# Tuning an antibody against a DUF771 protein

The target is a DUF771 domain-containing protein from Schleiferilactobacillus harbinensis, or possibly one domain of it. Its binding site combines a loop region with neighbouring helices, and the binder is an antibody Fv with heavy and light chains.

Target sequence: MPELVKRYHQNPTWFADNVFQVPRFMKVLRGQCVMYPREGVKGYTCEPEAFGEFMKKWFPEIAQNAIKGGKF

Starting design: VH: QVQLVQSGAEVKKPGSSVKVSCKASGYTFTAYNMHWVRQAPGQGLEWIGYIYPGDGDTEYNQKFKDKATITADESTNTAYMELSSLRSEDTAVYYCARINLVSAYWGQGTLVTVSS VL: DIQMTQSPSTLSASVGDRVTITCSASSSVAFLHWYQQKPGKAPKLLIYTETRLASGVPARFSGSGSGTEFTLTISSLQPDDFATYYCHQNYDTPYTFGQGTKVEVK

Structure prediction before any mutation:
Amino acid sequence: MPELVKRYHQNPTWFADNVFQVPRFMKVLRGQCVMYPREGVKGYTCEPEAFGEFMKKWFPEIAQNAIKGGKF
Amino acid sequence: QVQLVQSGAEVKKPGSSVKVSCKASGYTFTAYNMHWVRQAPGQGLEWIGYIYPGDGDTEYNQKFKDKATITADESTNTAYMELSSLRSEDTAVYYCARINLVSAYWGQGTLVTVSS
Amino acid sequence: DIQMTQSPSTLSASVGDRVTITCSASSSVAFLHWYQQKPGKAPKLLIYTETRLASGVPARFSGSGSGTEFTLTISSLQPDDFATYYCHQNYDTPYTFGQGTKVEVK
């Protein structure tokens, strides 16, 4: 998470709201490149290469949806 | 290193069922989807479905929804696929695979033969 | 369901030839992988995410394309490259494969 916060200038809550917890993105991310929080694991852990490819492909939609929700 | 080892070949009669196993090693089993793919003799690859072993969530190709049941056992790092009401057209090699956005690892395949 | 259609279904070629295989999607996809498969063996990943070369795969293999049209190219065919090739979309379930392209000796 710290590297993502630095790279995208967004806090962990922004990632949860606009990426990790969006149902259709969750279907792509969970089990493919992101370990989601569970008992004993409180944060999101991203596989760097696969998550990077996801962000490259989906960032335009992520940004557009965040703007529609009033989050810049 | 990632390794997927499948159970051995099966010969079955029509109307019976079969359960194929896939034992995983070399990675965190609960963190990645395990896919099942079929290949009938001389034919292409067909995606059957996956399981996320971390919570047991599954997704199926609608074609196989009433044919296949995918499960996983975290304690043994093993995924299973059960095929029910077998018919001759279910004769195929069945693969397990750990596929994600940047990698793919395949089991050796399990031949299931359905004949009278 | 997203249909993946490969062309050609069978291709006859000689060692040294440039081989091009195409894959068309019925709607826009991403995370397109290319596999090589030889008889009696599991598929082997060649290209992931349209263009990225998998570990241990020779540089004569390359992938291109985006959206609905994708291409696998073998710049100079080698004896080890006679096999069947599949594209596979990892964008939306069901995660469909192309029907395959058999590359065989001319």
């Amino acid at each position: 998470m710290p590297e993502l916060v630095k790279r995208y200038h967004q806090n962990p809550t922004w990632f949860a709201d606009n990426v990790f917890q969006v149902p259709r993105f969750m279907k792509v991310l969970r089990g493919q490149c992101v370990m989601y929080p569970r008992e004993g694991v409180k944060g999101y852990t991203c596989e760097p290469e696969a998550f990077g490819e996801f962000m490259k492909k989906w960032f335009p939609e992520i940004a557009q949806n965040a703007i529609k929700g009033g989050k810049f | 290193q990632v390794q997927l080892v499948q159970s051995g070949a099966e010969v079955k009669k029509p109307g019976s069922s079969v359960k194929v196993s896939c034992k995983a090693s070399g990675y965190t089993f609960t963190a990645y989807n395990m896919h099942w793919v079929r290949q009938a003799p001389g034919q292409g690859l067909e995606w059957i479905g996956y399981i996320y072993p971390g919570d047991g969530d599954t997704e199926y190709n609608q074609k196989f929804k009433d044919k296949a049941t995918i499960t996983a056992d975290e304690s043994t790092n093993t995924a299973y696929m059960e095929l029910s009401s077998l018919r001759s057209e279910d004769t195929a090699v069945y693969y397990c695979a750990r596929i994600n956005l940047v990698s793919a690892y395949w089991g050796q395949g399990t031949l299931v033969t359905v004949s009278s | 369901d997203i249909q993946m259609t490969q062309s050609p279904s069978t291709l006859s070629a000689s060692v040294g030839d440039r081989v091009t295989i195409t894959c068309s999607a019925s709607s826009s996809v991403a995370f397109l992988h290319w596999y090589q498969q030889k008889p009696g063996k599991a598929p082997k990943l060649l290209i992931y995410t349209e263009t990225r070369l998998a570990s241990g795969v020779p540089a004569r293999f390359s992938g291109s394309g985006s959206g609905t049209e994708f291409t696998l190219t073998i710049s100079s065919l080698q004896p080890d490259d006679f096999a069947t090739y599949y594209c596979h979309q990892n964008y939306d379930t069901p995660y469909t494969f192309g029907q395959g392209t058999k590359v065989e000796v001319k």

Numbering runs sequentially along each chain. At the start, the heavy chain meets the target loop at Arg30, Gly31 and Gln32, while the light chain faces helical residues from Glu49 to Trp58. Every structure and outcome here comes from computation, with nothing measured in a lab.

## Trial 1: Heavy Tyr32, Asp57 and Val102

The heavy chain takes arginine in place of Tyr32, glycine in place of Asp57 and isoleucine in place of Val102. Tyr32 grazes target Gly31 and Gln32, Asp57 forms a salt bridge with target Arg30, and Val102 rests against target Glu49 and Ala50. Keep or toss?

Prediction: Toss; binding worsens.

No reliable pose emerges. Glycine cannot pair with Arg30, but any of the three mutations could be responsible.

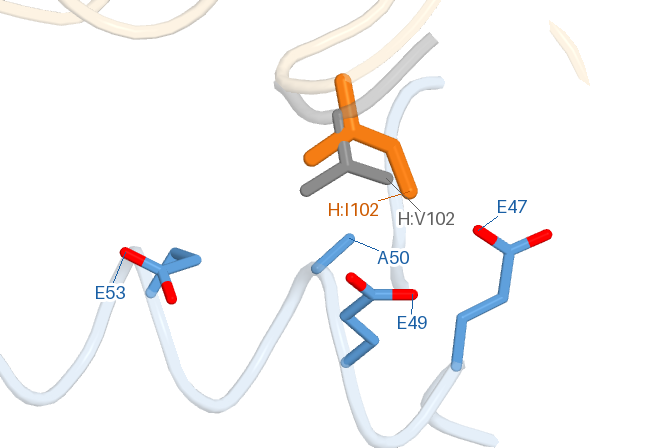
Isoleucine in place of heavy Val102 near target Glu49 and Ala50, with the old side chain gray, the new one orange and target residues blue. Only one of the repeated predictions is pictured each time, with dashes for its possible hydrogen bonds; the text goes by what most predictions agree on, which may be fewer bonds.

## Trial 2: Light Tyr48

Asparagine goes in place of light Tyr48, a framework residue that touches and hydrogen-bonds to target Glu49. Is this a stronger or weaker candidate?

Prediction: Neither; it seems equivalent.

Asn48 makes no lasting target contact, while light Arg52 settles against target Glu53. The tyrosine's hydrogen bond looks dispensable, though the starting design stays.

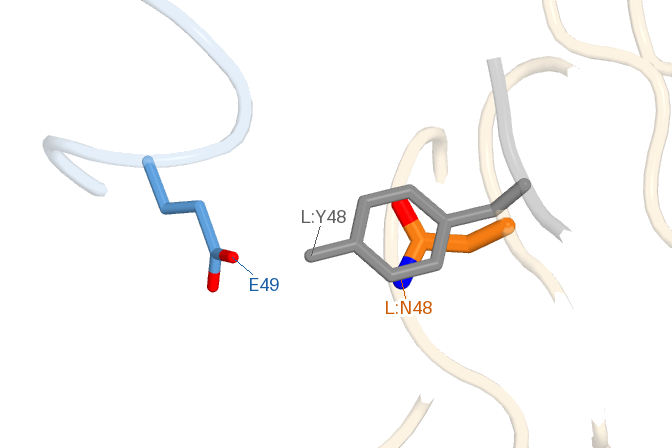
Asparagine in place of light Tyr48, with target Glu49.

## Trial 3: Heavy Asp55 and Leu101

The heavy chain gets asparagine in place of Asp55, which pairs with target Arg30, and phenylalanine in place of Leu101, which contacts target Val28 and Gln32. Does this leave binding intact or change it?

Prediction: It leaves it intact.

Asn55 only brushes Arg30, while Phe101 extends its reach to target Cys33 and Ala50. Extra packing may offset the lost salt bridge. Neither mutation is kept.

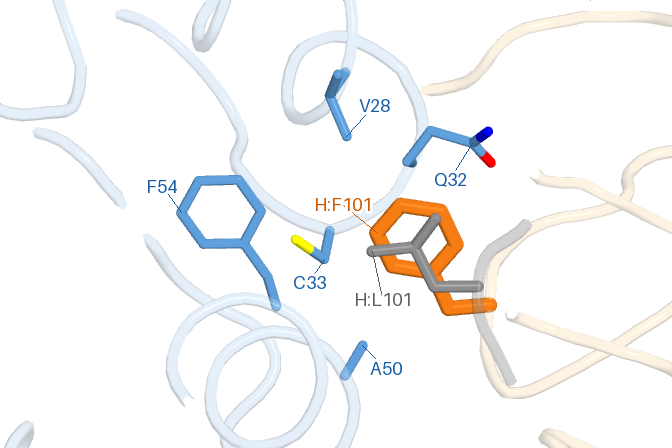
Phenylalanine in place of heavy Leu101, among target Val28, Gln32, Cys33 and Ala50.

## Trial 4: Heavy Ile99 and Asn100

Heavy CDR-H3 takes alanine in place of Ile99 and threonine in place of Asn100. Ile99 skims target Gln32, while Asn100 lies against it and hydrogen-bonds to its backbone. Beneficial, detrimental or neutral?

Prediction: Neutral.

Ala99 stays marginal, and Thr100 keeps the packing without the bond. Heavy Asn33 and Tyr52 gain hydrogen bonds to the target backbone, perhaps compensating. The starting design stands.

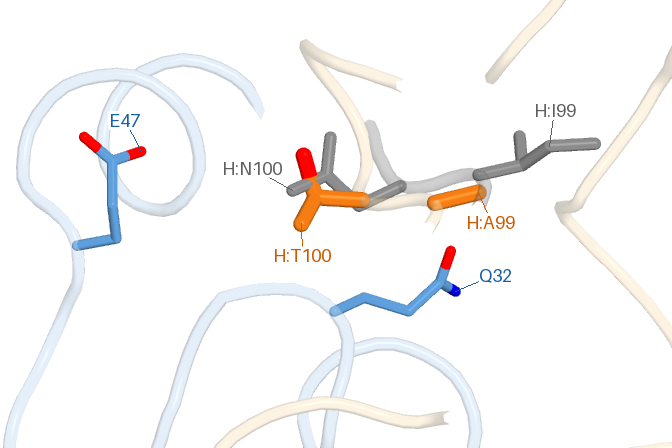
Alanine in place of heavy Ile99 and threonine in place of Asn100, near target Gln32 and Glu47.

## Trial 5: Heavy Ala31 and Asn100

The heavy chain gets glycine in place of Ala31, which grazes target Gly31 from CDR-H1, and threonine in place of Asn100, the partner of target Gln32. Is this at least as good as the best design so far?

Prediction: Yes, and it surpasses it.

Thr100 contacts Gln32, and the new glycine skims target Gly31, Val34 and Met35. Heavy Thr28 reaches Met35, and heavy Tyr52 and Gly54 form hydrogen bonds with target Tyr36 and Arg38. Losing a methyl group may let the chain sit closer, although glycine is not tested alone. Both mutations carry forward.

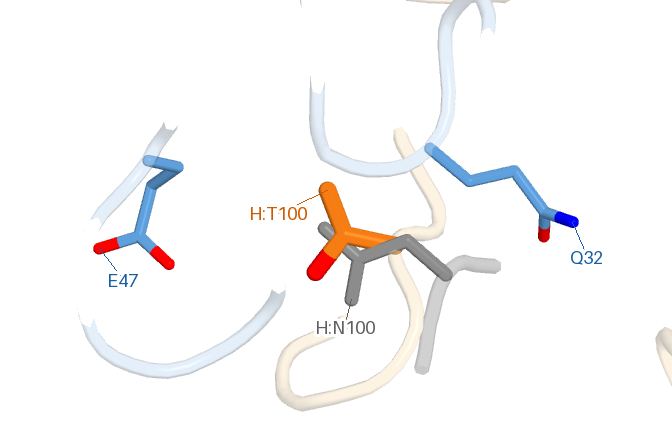
Threonine in place of heavy Asn100, near target Gln32 and Glu47.

## Trial 6: Heavy Asp55

Methionine goes in place of heavy Asp55, removing a CDR-H2 salt bridge to target Arg30. How does this variant bind compared with the best design so far?

Prediction: Far more weakly.

The complex has no dependable pose, and Asp55 stays. Since asparagine passes in trial 3, albeit with a second mutation, methionine's length and greasiness may matter as well as the lost charge.

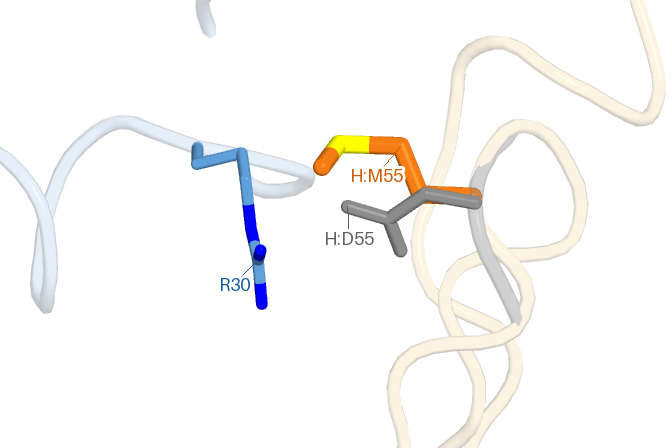
Methionine in place of heavy Asp55 near target Arg30, overlaid on the earlier design's pose.

## Trial 7: Light Ala30

Valine goes in place of light Ala30, a CDR-L1 residue in faint contact with target Lys57. Keep or toss?

Prediction: Either; binding is about the same.

Val30 nestles against Lys57, but heavy Tyr52 loses its bond to target Tyr36 and heavy Leu101 leaves target Val28. These changes may cancel, and alanine stays.

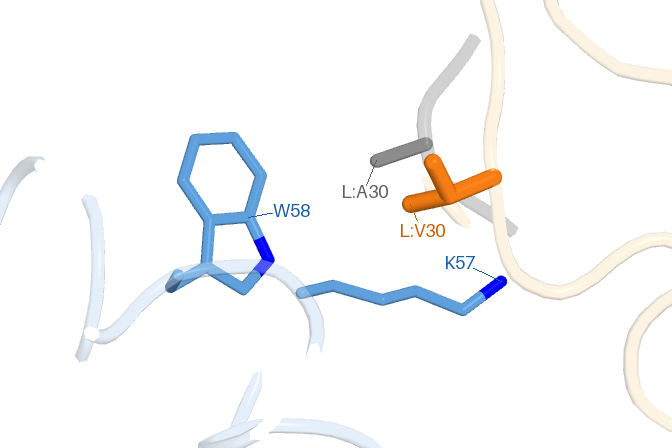
Valine in place of light Ala30, beside target Lys57 and Trp58.

## Trial 8: Heavy Tyr52 and Gly54, light Asn90

This trial puts phenylalanine in place of heavy Tyr52, serine in place of heavy Gly54 and glutamine in place of light Asn90. The originals hydrogen-bond to target Tyr36, Arg38 and Gln32 respectively, and Tyr52 also covers target Arg30 and Gly31. Stronger or weaker?

Prediction: Weaker, it seems.

The pose is uncertain and the set is dropped. Phenylalanine lacks the hydroxyl that reaches Tyr36's backbone, but that is only one possible cause.

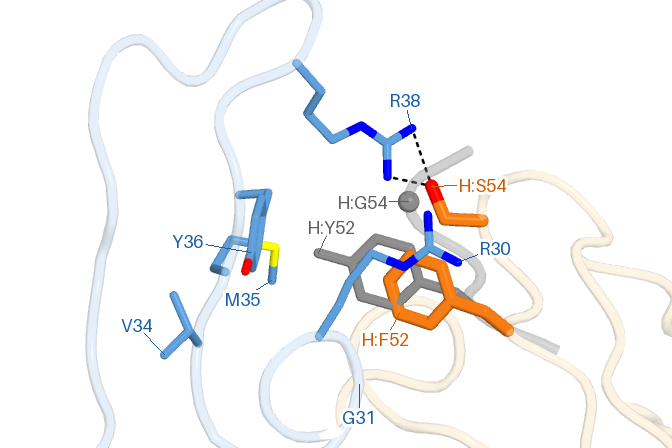
Phenylalanine in place of heavy Tyr52 and serine in place of Gly54, near target Arg30, Gly31, Tyr36 and Arg38.

## Trial 9: Heavy Thr28, light Phe31 and Tyr48

Serine goes in place of heavy Thr28, asparagine in place of light Phe31 and tryptophan in place of light Tyr48. Thr28 touches target Met35, Phe31 lies against target Val28, Phe54 and Lys57, and Tyr48 bonds to target Glu49. Does binding hold or change?

Prediction: It changes, much for the worse.

No trustworthy arrangement appears, and all three are discarded. Polar asparagine may suit Phe31's largely hydrophobic surroundings poorly, though the other mutations could contribute.

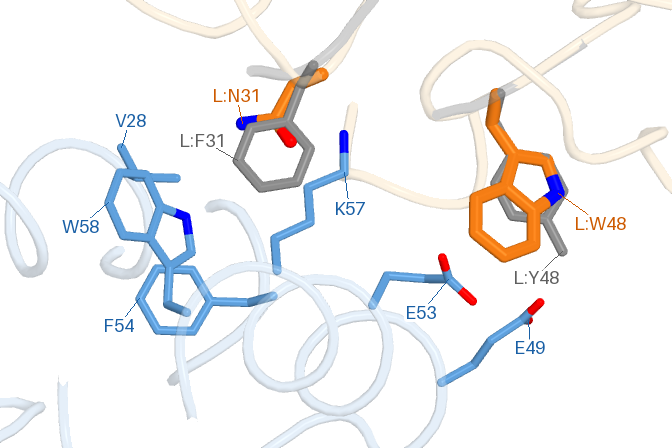
Asparagine in place of light Phe31 and tryptophan in place of Tyr48, overlaid on the earlier pose near target Val28, Glu49, Phe54 and Lys57.

## Trial 10: Heavy Thr30 and Ile99, light Phe31

Here we have isoleucine in place of heavy Thr30, leucine in place of heavy Ile99 and isoleucine in place of light Phe31. Thr30 grazes target Arg38, Ile99 skims target Gly31 and Gln32, and Phe31 meets target Val28, Phe54 and Lys57. Beneficial, detrimental or neutral?

Prediction: Beneficial.

Heavy Ile30 takes over target Met35 from heavy Thr28, while Leu99 remains peripheral. Light Ile31 sits against target Val28 and Trp58, and heavy Leu101 trades Val28 for target Glu53 and Phe54. The hydrophobic surfaces may fit together better, but no single mutation can claim the gain. All three carry forward.

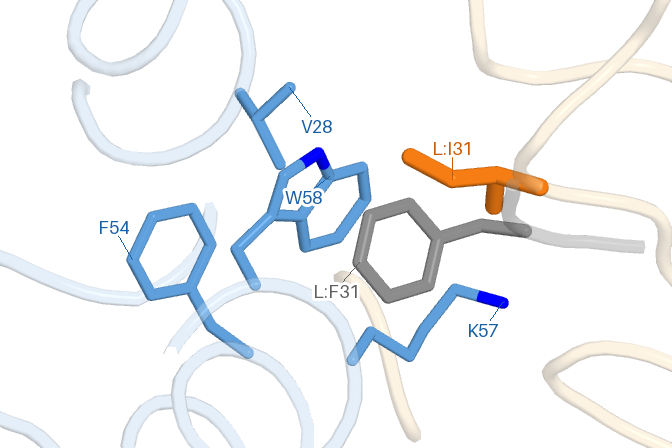
Isoleucine in place of light Phe31, among target Val28, Phe54, Lys57 and Trp58.

## Trial 11: Light Arg52

Phenylalanine goes in place of light Arg52 in CDR-L2. The arginine pairs with target Glu53 but also sits near the like charge of target Lys56. Does this at least match the best design so far?

Prediction: No, it falls short.

Phe52 hardly reaches Glu53, and heavy Leu101 loses a hydrogen bond to target Gln32. The salt bridge seems to outweigh any repulsion, so arginine stays.

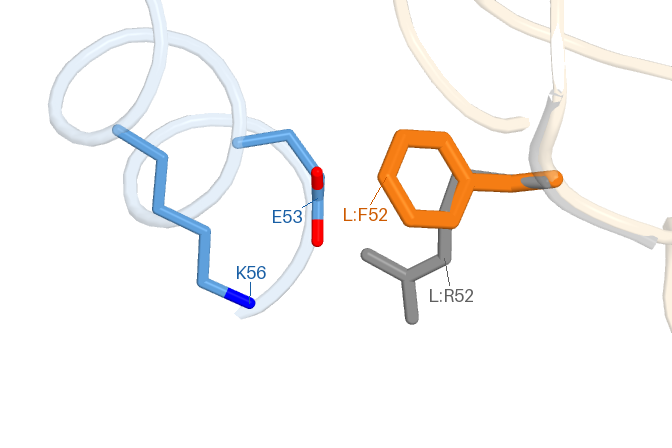
Phenylalanine in place of light Arg52, near target Glu53 and Lys56.

## Trial 12: Heavy Gly31

Asparagine goes in place of heavy Gly31, which skims target Gly31, Val34 and Met35. How does the variant bind compared with the best design so far?

Prediction: Much more weakly.

Asn31 presses against Met35, while heavy Ile30 loses that contact. Heavy Tyr52's bond to target Tyr36 and heavy Glu74's salt bridge to target Arg38 also vanish. The larger side chain probably props this region apart, and glycine stays.

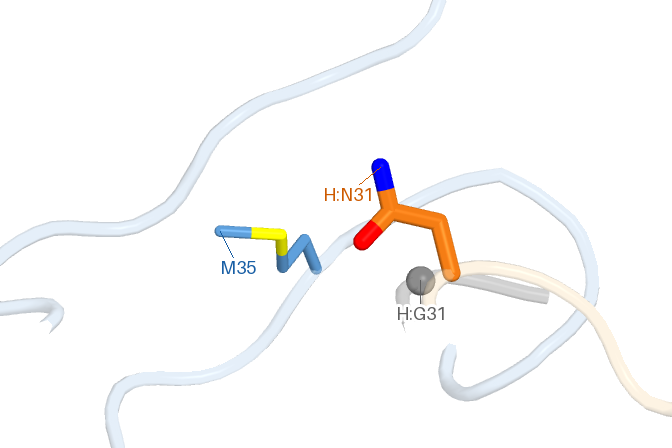
Asparagine in place of heavy Gly31, beside target Met35.

## Trial 13: Heavy Asp57

Tyrosine goes in place of heavy Asp57, which shares target Arg30 with heavy Asp55 through salt bridges. Keep or toss?

Prediction: Keep; binding improves.

Tyr57 lies against Arg30. Aromatic rings pair well with arginine's flat, charged end, and with Asp55 still supplying a negative charge, a ring may be worth more than another acid. Tyrosine joins the best design so far.

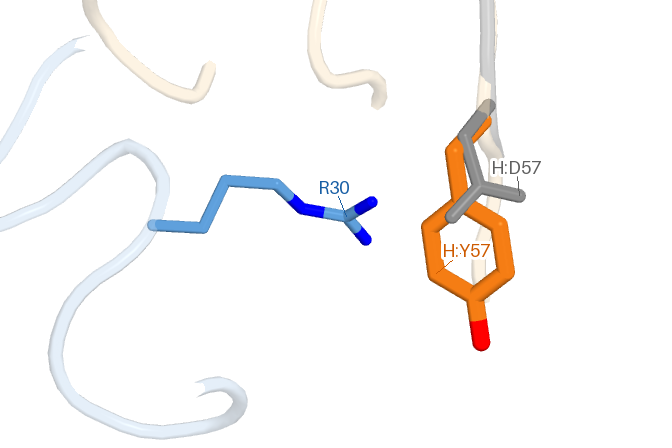
Tyrosine in place of heavy Asp57, beside target Arg30.

## Trial 14: Heavy Gly31 and Tyr32, light Asn90

Asparagine goes in place of heavy Gly31, serine in place of heavy Tyr32 and valine in place of light Asn90. The glycine skims target Gly31, Val34 and Met35, Tyr32 brushes target Gly31 and Glu47, and Asn90 hydrogen-bonds to target Gln32. Stronger or weaker?

Prediction: Far weaker, it seems.

Ser32 makes little contact, and Val90 cannot keep the hydrogen bond. Asn31 again meets Met35, and the losses of trial 12 recur despite a new salt bridge from heavy Glu59 to target Lys27. Asn31 alone could explain the result. Nothing is kept.

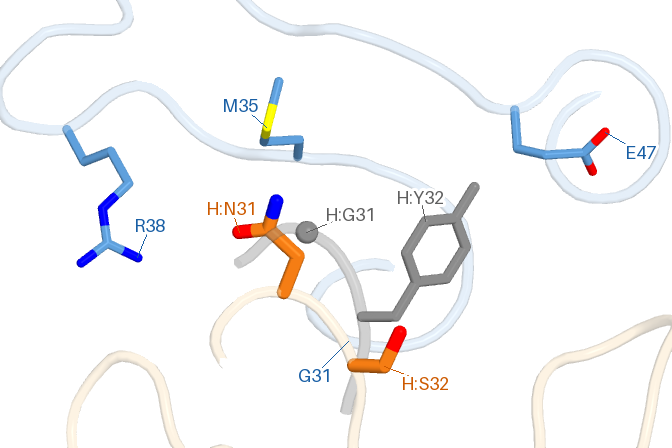
Asparagine in place of heavy Gly31 and serine in place of Tyr32, near target Gly31, Met35, Arg38 and Glu47.

## Trial 15: Heavy Ala104, light Glu50

Serine goes in place of heavy Ala104, which has no stable target contact, and aspartate in place of light Glu50, which pairs with target Lys57. Does binding hold or change?

Prediction: It changes, sharply for the worse.

Asp50 keeps the salt bridge, Ser104 stays off the target, and heavy Leu101 swaps target Glu53 for Val28. These contacts do not explain so large a drop. Both mutations are discarded.

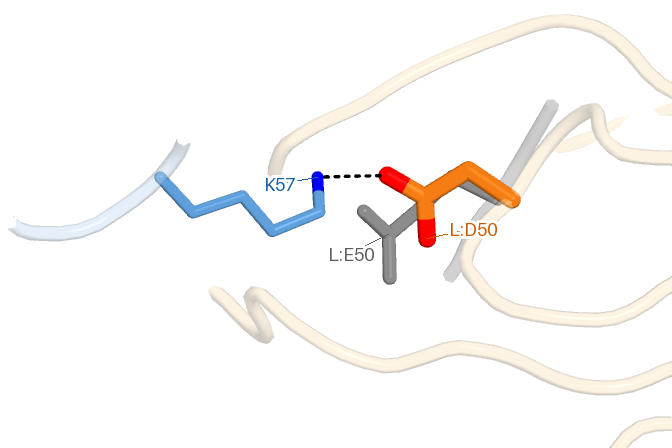
Aspartate in place of light Glu50, with target Lys57.

## The overall best design

The design from trial 13 comes out on top, with heavy Ile30, Gly31, Tyr57, Leu99 and Thr100, plus light Ile31. It is predicted to bind far better than the start, with moderate confidence in the modelled interface.

Final design: VH: QVQLVQSGAEVKKPGSSVKVSCKASGYTFIGYNMHWVRQAPGQGLEWIGYIYPGDGYTEYNQKFKDKATITADESTNTAYMELSSLRSEDTAVYYCARLTLVSAYWGQGTLVTVSS VL: DIQMTQSPSTLSASVGDRVTITCSASSSVAILHWYQQKPGKAPKLLIYTETRLASGVPARFSGSGSGTEFTLTISSLQPDDFATYYCHQNYDTPYTFGQGTKVEVK

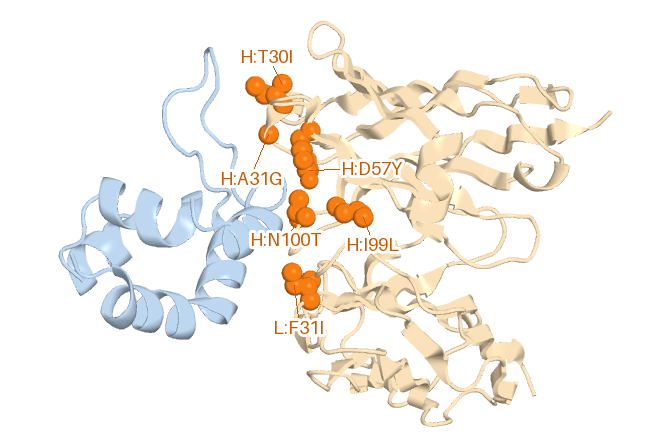
The final complex, with the target pale blue, the binder pale orange and side chains that differ from the start as orange spheres.

## What this target wants

Around target Arg30, the predictions favor a small polar residue at heavy 55, with aspartate retained, and an aromatic ring at heavy 57. Near target Met35, they favor glycine at heavy 31, with hydrophobic Ile30 beside it. Heavy Asn33, Tyr52 and Gly54 and light Asn90 supply hydrogen bonds along the target loop, and heavy Glu74 pairs with target Arg38.

On the helices, the favored design uses hydrophobic side chains: light Ile31 against target Val28 and Trp58, heavy Leu101 against target Phe54, and heavy Val102 against target Ala50. Light Arg52 and Glu50 complement the charges of target Glu53 and Lys57, while light 48 tolerates asparagine.

The clearest things to avoid, according to the predictions, are methionine at heavy 55, asparagine at heavy 31 and phenylalanine at light 52. Each lowers computed binding on its own, whereas blame within the losing combinations remains uncertain.